The target is a TlpA family protein disulfide reductase from Terrabacteria group bacterium ANGP1.

Target sequence: MLPVLVVLALLAVATLRHQQTQAIGAALARGETPPVPDLTLPAFDGPPLSLSGLRGHPVIVNFWASWCIPCRDEAPLLEGIWQEFQSRGLIVLGVGTQDLQAPARAFLGEFRITYPNVRDPDGSVARLFGTTGVPETFFVGKDGRIRGKFPGVEARDDAWRAAGAALLADHAHVP

Starting nanobody, numbered sequentially along the chain: DVQLQASGGGSVQAGGSLRLSCVASQNVSRFYLLGWYRQVPGSQRERVALIISGTINYAGSVEGRFTISRDNAKNSIYLQMNNLKPEDSAVYYCRAVSRPDYWGQGTQVTVSS

The predicted pose of the binder on its target:
């Protein structure tokens, strides 16, 4: 009786935690704009970065890893978006998730990435966003609310440009 | 608890230069976002130049004319403003973000034509 109740309680807690980590995806599917998690992430260089500290700026949050083949194909498009839109206030933030520091640094150097990057070595931030893999990209408004996402690789330059423009215009939904 | 002291503002003719300084009471290397913003009365503060985790970012209206820098030994960030235009006239605020967000008191820049 007691061991069964303890197991059931642990399963219930695990189920509730799983539902919480999927809440962003479900909220976006319902047309809502959930808040970005208030998390602090180690940078590759410098002090840890808090996502809430980027409020006031529209942010593209891109989850990637050095071992991720589609991430390599997508990286030049993201650099292009950064170069085009940064002068209008858009920030691109890369999150190197579930990756070793040295190969992640090598990835950034290889693609000459100039936008800021942070680390998520244990994948806990990726899980709180409800990601199912890499790449996955979230569009965060100035108010810190997620306005939409690309759930995988997006290879169309016009789709990226439309999403960036919508985010800069502070649209309630992106794409 | 962090305090930011902004200085270096003043009046200048169009085409002139000014250098703004912001001295922090703590080491500026601890902040992942350092920057300058400006505000014209009746408007929201707008971004001018940022350092985000070592990456430098400029507003399009100032790119090529303004340079942000930091000096960790002096706990300071700077904004070198060249080729100033009347539309650059504003109160300039420095910002440093860790947890929480810190702002300087502002320094007035006035550019006359």
């Amino acid at each position: 009786m007691l061991p069964v109740l303890v197991v059931l309680a642990l399963l219930a807690v695990a189920t509730l935690r799983h539902q919480q980590t999927q809440a962003i995806g479900a909220a976006l599917a319902r047309g809502e704009t959930p808040p970005v998690p208030d998390l602090t992430l180690p940078a590759f260089d410098g002090p840890p970065l808090s996502l809430s500290g980027l409020r006031g700026h529209p942010v593209i949050v891109n989850f990637w890893a050095s071992w991720c083949i589609p991430c390599r194909d997508e990286a030049p498009l993201l650099e292009g978006i950064w170069q085009e839109f940064q002068s209008r206030g858009l920030i691109v933030l890369g999150v190197g998730t579930q990756d070793l520091q040295a190969p992640a640094r090598a990835f950034l150097g290889e693609f000459r990435i100039t936008y800021p990057n942070v680390r998520d070595p244990d994948g806990s931030v990726a899980r709180l966003f409800g990601t199912t893999g890499v790449p996955e990209t979230f569009f965060v408004g100035k108010d810190g609310r997620i306005r939409g996402k690309f759930p995988g690789v997006e290879a169309r330059d016009d789709a990226w440009r439309a999403a960036g423009a919508a985010l800069l215009a502070d649209h309630a939904h992106v794409p | 608890d962090v305090q930011l002291q902004a200085s270096g503002g003043g009046s200048v003719q169009a085409g002139g230069s000014l250098r703004l300084s912001c001295v922090a009471s703590q080491n500026v290397s601890r902040f992942y976002l350092l920057g300058w913003y400006r505000q014209v009365p009746g408007s929201q503060r707008e971004r001018v130049a940022l350092i985000i985790s070592g990456t430098i970012n400029y507003a399009g209206s100032v790119e090529g004319r303004f340079t942000i820098s930091r000096d960790n030994a002096k706990n300071s960030i700077y904004l070198q403003m060249n080729n100033l235009k009347p539309e650059d006239s504003a109160v300039y605020y420095c910002r440093a973000v860790s947890r929480p967000d810190y702002w300087g008191q502002g320094t007035q820049v006035t550019v006359s034509s």

All structures and effects described here come from computational prediction, not measurement.

## Trial 1: R30N + T55K

The binder's R30, in CDR1, only grazes target P47, while its T55, in CDR2, packs against target P116 and hydrogen-bonds to the T114 backbone. The pair ranks better and becomes the baseline. N30 still grazes P47, and K55 keeps the P116 contact without the hydrogen bond. The contacts do not explain the gain, and neither mutation can be credited alone.

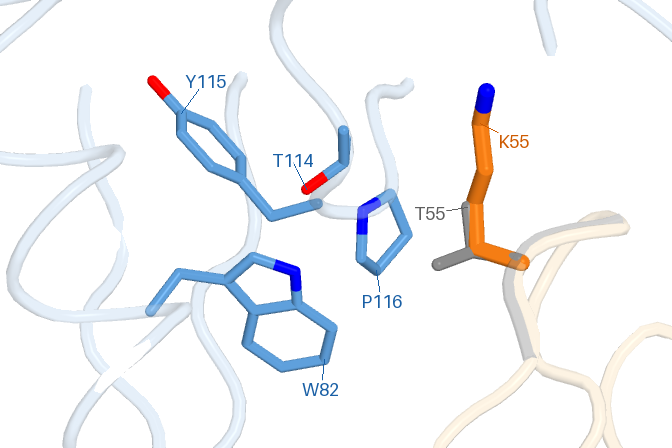
T55K near target T114 and P116, with the old side chain gray, the new one orange and target residues blue. Each close-up shows one of several predicted models, with close polar atoms joined by dashes; the text counts only contacts that most of the models share.

## Trial 2: L50W

L50, in the binder's CDR2, lightly touches target H57 and I91. Tryptophan here ranks worse. It packs against target H57, S87 and G89, but the pose shifts: binder Y37 stops packing on H57, and binder R47 loses its backbone partners, Q86 and S87. The large ring probably displaces these framework contacts.

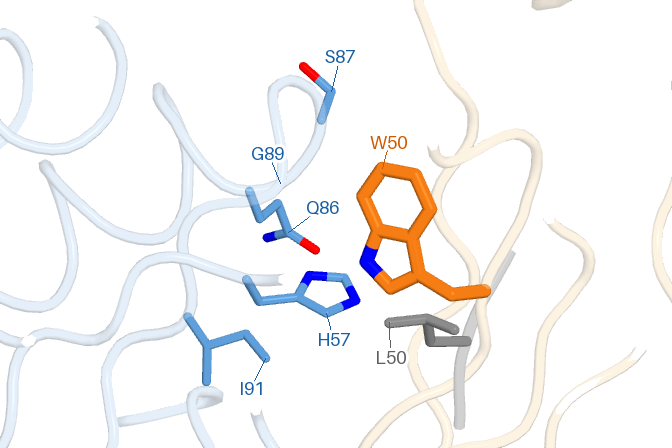
L50W beside target H57, S87, G89 and I91.

## Trial 3: N57Q

The binder's N57, in CDR2, rests against target W82. Glutamine ranks better and is carried forward. It packs against target W82, Q86 and G89 and hydrogen-bonds to the Q86 and L90 backbones. Its extra reach seems to outweigh the loss of binder R47's bond to Q86.

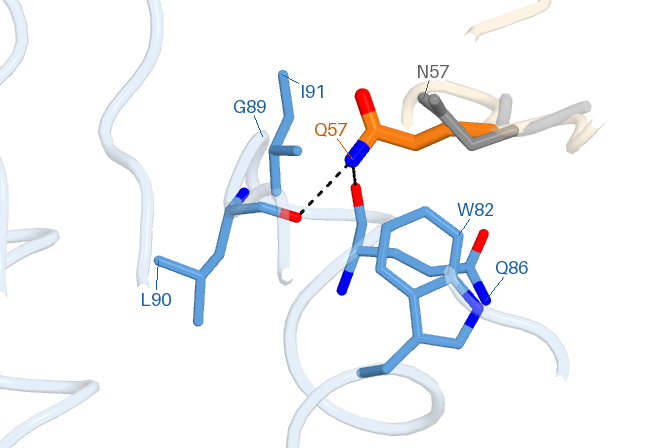
N57Q among target W82, Q86, G89 and L90.

## Trial 4: Y32F + V97T

Binder Y32, in CDR1, packs against target L49 and S50 and hydrogen-bonds to the S50 backbone; V97, in CDR3, brushes target G53. Together the mutations rank worse. F32 extends its packing to target P48, G53 and L54, and T97 packs on G53. Losing the tyrosine's hydrogen bond could be the cost, but the two effects are entangled.

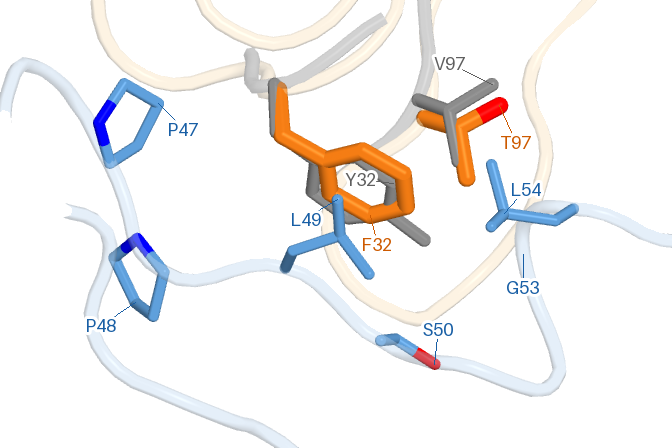
Y32F + V97T with target P48, L49, S50, G53 and L54.

## Trial 5: Y32F + S53D

Binder Y32 lies on target L49 and S50, and the binder's S53, in CDR2, skims target L49 and P116. The result ranks far worse. F32 moves toward target A43, P116 and V118, and D53 packs on P116. Binder K55, Q57 and R99 lose their contacts with P116, W82 and T40, respectively. A charge beside this nonpolar patch may unsettle the interface.

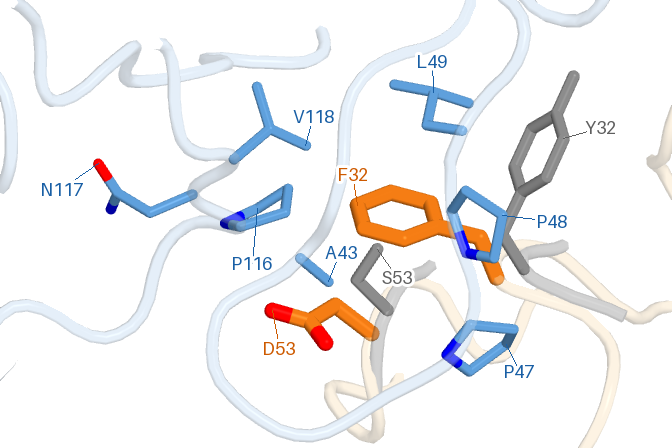
Y32F + S53D near target A43, L49, P116 and V118.

## Trial 6: Y32F

This mutation alone removes the hydroxyl from binder Y32, which packs on target L49 and bonds to the S50 backbone. The ranking is essentially unchanged, and the baseline stays. Broader packing, from target P48 to L54, apparently offsets the missing bond. That implicates V97T and S53D in the previous two losses, at least alongside F32.

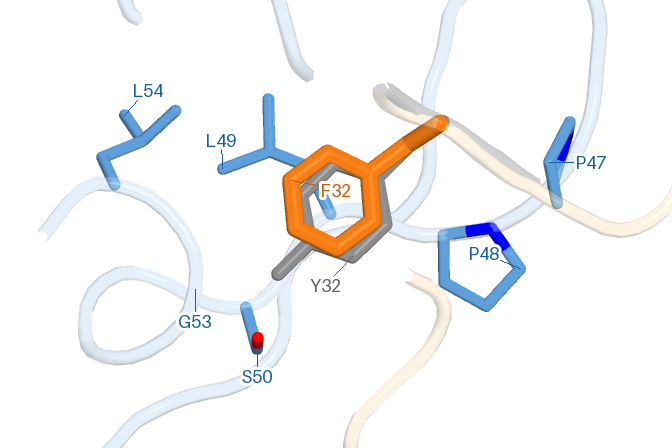
Y32F against target P48, L49, S50, G53 and L54.

## Trial 7: F31L + Y32F

In the binder's CDR1, F31 just reaches target P47, next to Y32 on target L49 and S50. This variant ranks far worse, and no reliable pose emerges. Since Y32F alone is tolerated, F31L or the combination is the likely cause; F31 may help shape the loop.

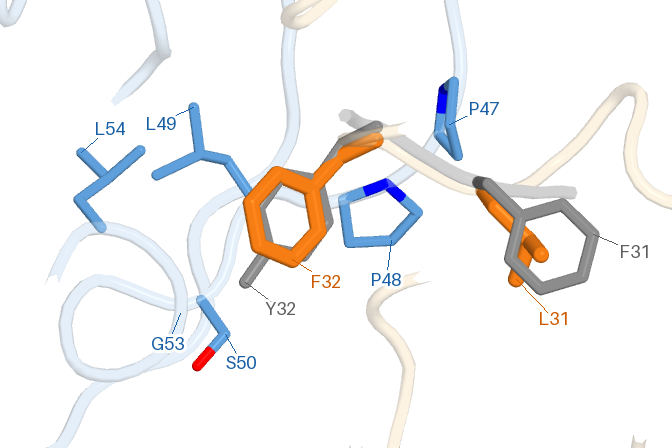
F31L + Y32F near target P47, L49 and S50.

## Trial 8: I52L + S53D

The binder's I52, in CDR2, packs against target I91 and P116, while its neighbor S53 skims L49 and P116. Changing both ranks far worse. The prediction gives no trustworthy placement, so contacts cannot show which mutation is responsible.

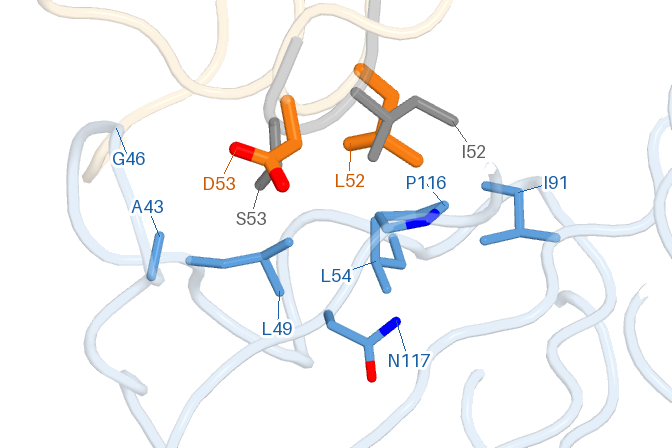
I52L + S53D near target L49, I91 and P116.

## Trial 9: Q57T + V97T

Binder Q57 spans target W82, Q86, G89 and L90, and binder V97 brushes target G53. The pair ranks far better and becomes the baseline. T57 packs on W82 and hydrogen-bonds to Q86, while T97 still only brushes G53. Binder R47 regains the Q86 backbone, and binder Y32 and R95 both bond to the G53 backbone. A shorter residue at 57 may let the whole face settle, though neither mutation is isolated.

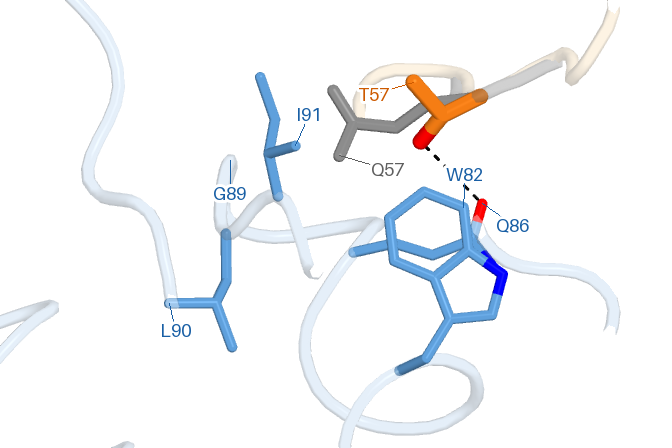
Q57T beside target W82, Q86, G89 and L90.

## Trial 10: Y32F + S53D

Binder Y32 now bonds to the backbones of target S50 and G53, and binder S53 still skims L49 and P116. On this baseline the pair again ranks far worse. D53 bonds to the target's N117 backbone, but F32 moves toward A43, P116 and V118. The new bond probably cannot repay the two that are lost.

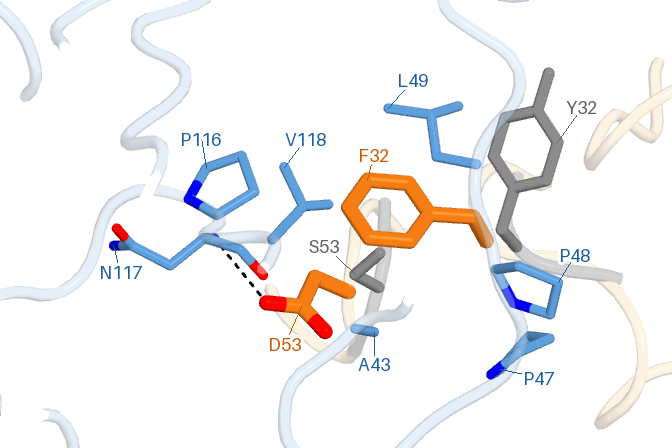
Y32F + S53D among target A43, L49, P116, N117 and V118.

## Trial 11: I52L

Binder I52 sits against target I91 and P116. Its isomer leucine ranks far worse. L52 keeps both contacts and adds target L54, yet binder Y32 loses its bond to G53, and binder T57 its bond to Q86. Branching one carbon farther out may nudge the binder out of register.

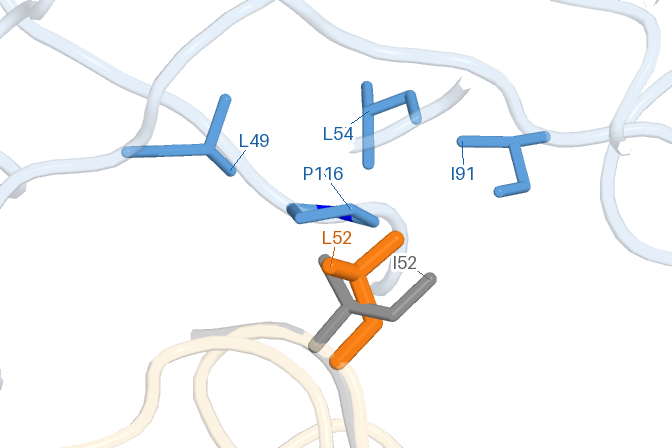
I52L with target L54, I91 and P116.

## Trial 12: Y32F + I52L

Binder Y32 holds the target's P48–S50 loop and G53, and binder I52 covers I91 and P116. This combination ranks far worse. F32 packs along the loop without hydrogen bonds, L52 again reaches target L54, and binder T57 again loses its Q86 bond. I52L alone could account for the drop.

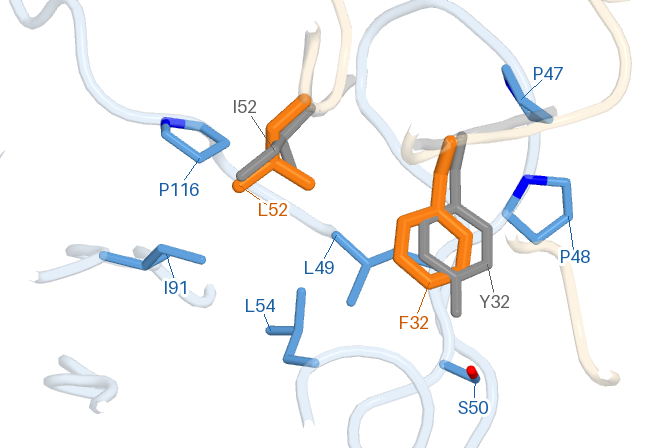
Y32F + I52L near target L49, S50, L54, I91 and P116.

## Trial 13: S53F + T57A

Binder S53 lightly contacts target L49 and P116, while binder T57 engages W82 and Q86. The variant ranks far worse, with no dependable pose. Phenylalanine may crowd the site, and alanine cannot form threonine's side-chain hydrogen bond; either could matter.

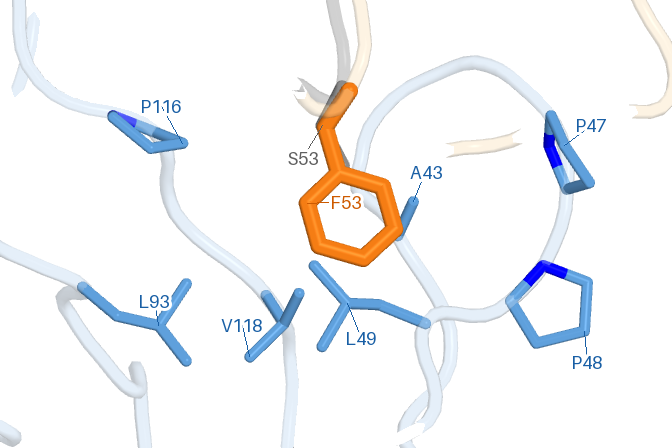
S53F, laid onto the earlier design's pose, near target L49, P116 and V118.

## Trial 14: I52L + S53D

Binder I52 and S53 meet the target around L49, I91 and P116, now with T57 and T97 in place. The pair ranks worse. L52 retains I91 and P116, and D53 bonds to the target's N117 backbone. Binder Y32, however, trades both hydrogen bonds for packing on A43, P47 and P116. This echoes trials 5 and 10, suggesting that aspartate at 53 displaces the aromatic ring.

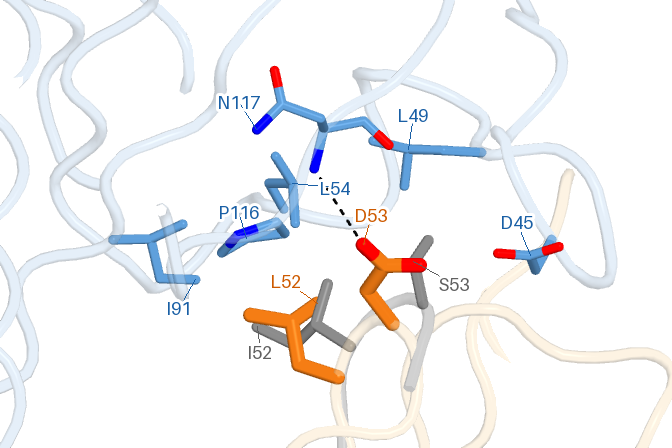
I52L + S53D beside target I91, P116 and N117.

## Trial 15: T97Q

The binder's T97 makes only glancing contact with target G53. Glutamine ranks worse. It packs on G53 and bonds to its backbone, while binder Y32 loses its own bond there. The longer side chain appears to compete for a partner already in use.

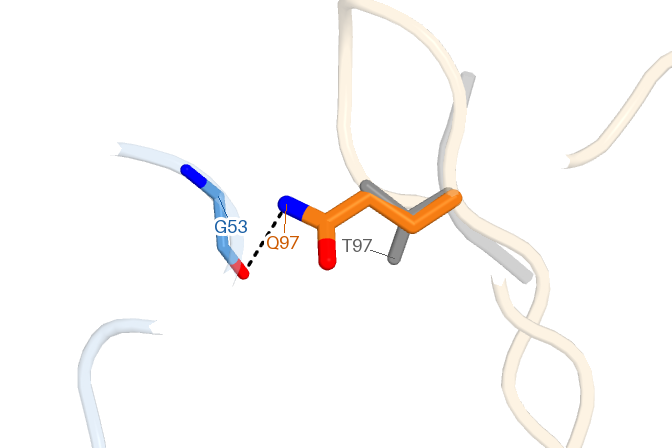
T97Q next to target G53.

## Trial 16: S29T + T57N

Binder S29, in CDR1, grazes target P47, and binder T57 packs on W82 and bonds to Q86. These mutations rank far worse. T29 still grazes P47, and N57 keeps both partners while adding a bond to the Q86 backbone. The contacts offer no explanation for the drop.

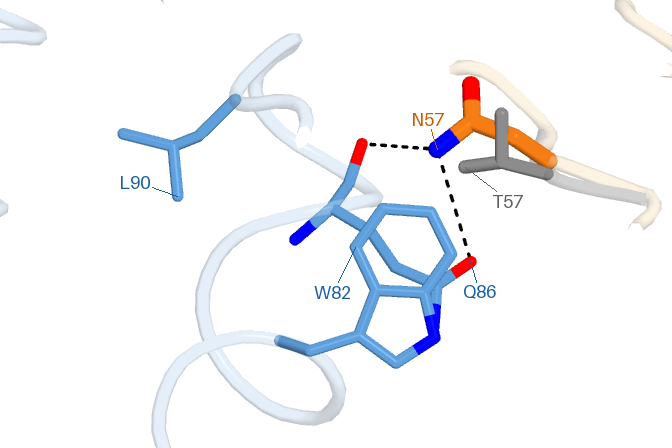
T57N with target W82, Q86 and L90.

## Trial 17: L33I + S98G

Binder L33, in CDR1, brushes target G53 and L54, and binder S98, in CDR3, brushes target S50. The design ranks worse. I33 makes the same light contacts, while G98 has no stable partner. Glycine may loosen CDR3, though L33I could also contribute.

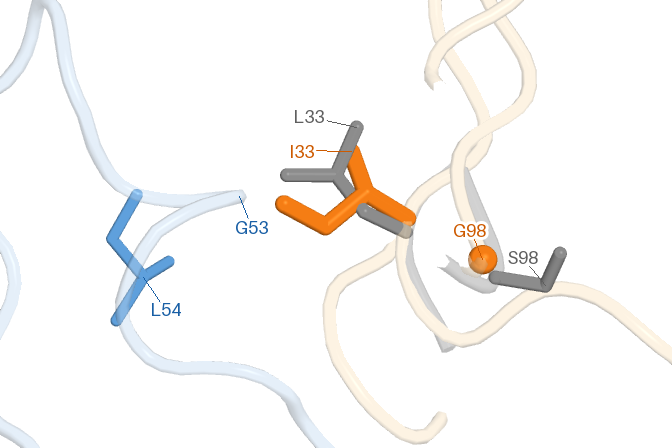
L33I + S98G near target G53 and L54.

## What the predictions favor

The best design comes from trial 9 and carries R30N, T55K, N57T and V97T. It ranks far better than the start, with a confidently predicted interface.

Final sequence: DVQLQASGGGSVQAGGSLRLSCVASQNVSNFYLLGWYRQVPGSQRERVALIISGKITYAGSVEGRFTISRDNAKNSIYLQMNNLKPEDSAVYYCRATSRPDYWGQGTQVTVSS

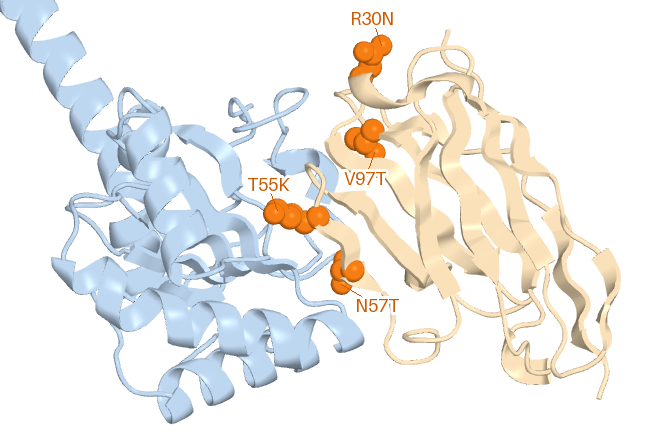
The final complex, with the target pale blue, the binder pale orange and side chains that differ from the start as orange spheres.

The predictions favor an aromatic residue at binder position 32 along the target's P48–S50 loop. Phenylalanine is tolerated on an earlier baseline, but tyrosine also bonds to the S50 and G53 backbones. Isoleucine at binder position 52 suits the nonpolar I91 and P116 patch, with K55 alongside. The compact, polar T57 meets target W82 and Q86, and performs best in a design that also has T97.

In the binder's framework, Y37 and R47 hold target H57, while R47 and G60 bond to the backbone around Q86 and S87. From CDR3, R95 and R99 reach target G53 and T40.

On the binder, the predictions argue against tryptophan at 50, leucine at 52 and glutamine at 97. They also favor keeping F31 and a small, neutral residue at 53, although those positions change only in combinations. Added contacts often accompany a worse ranking when existing hydrogen bonds are lost, so judge each mutation by the whole interface.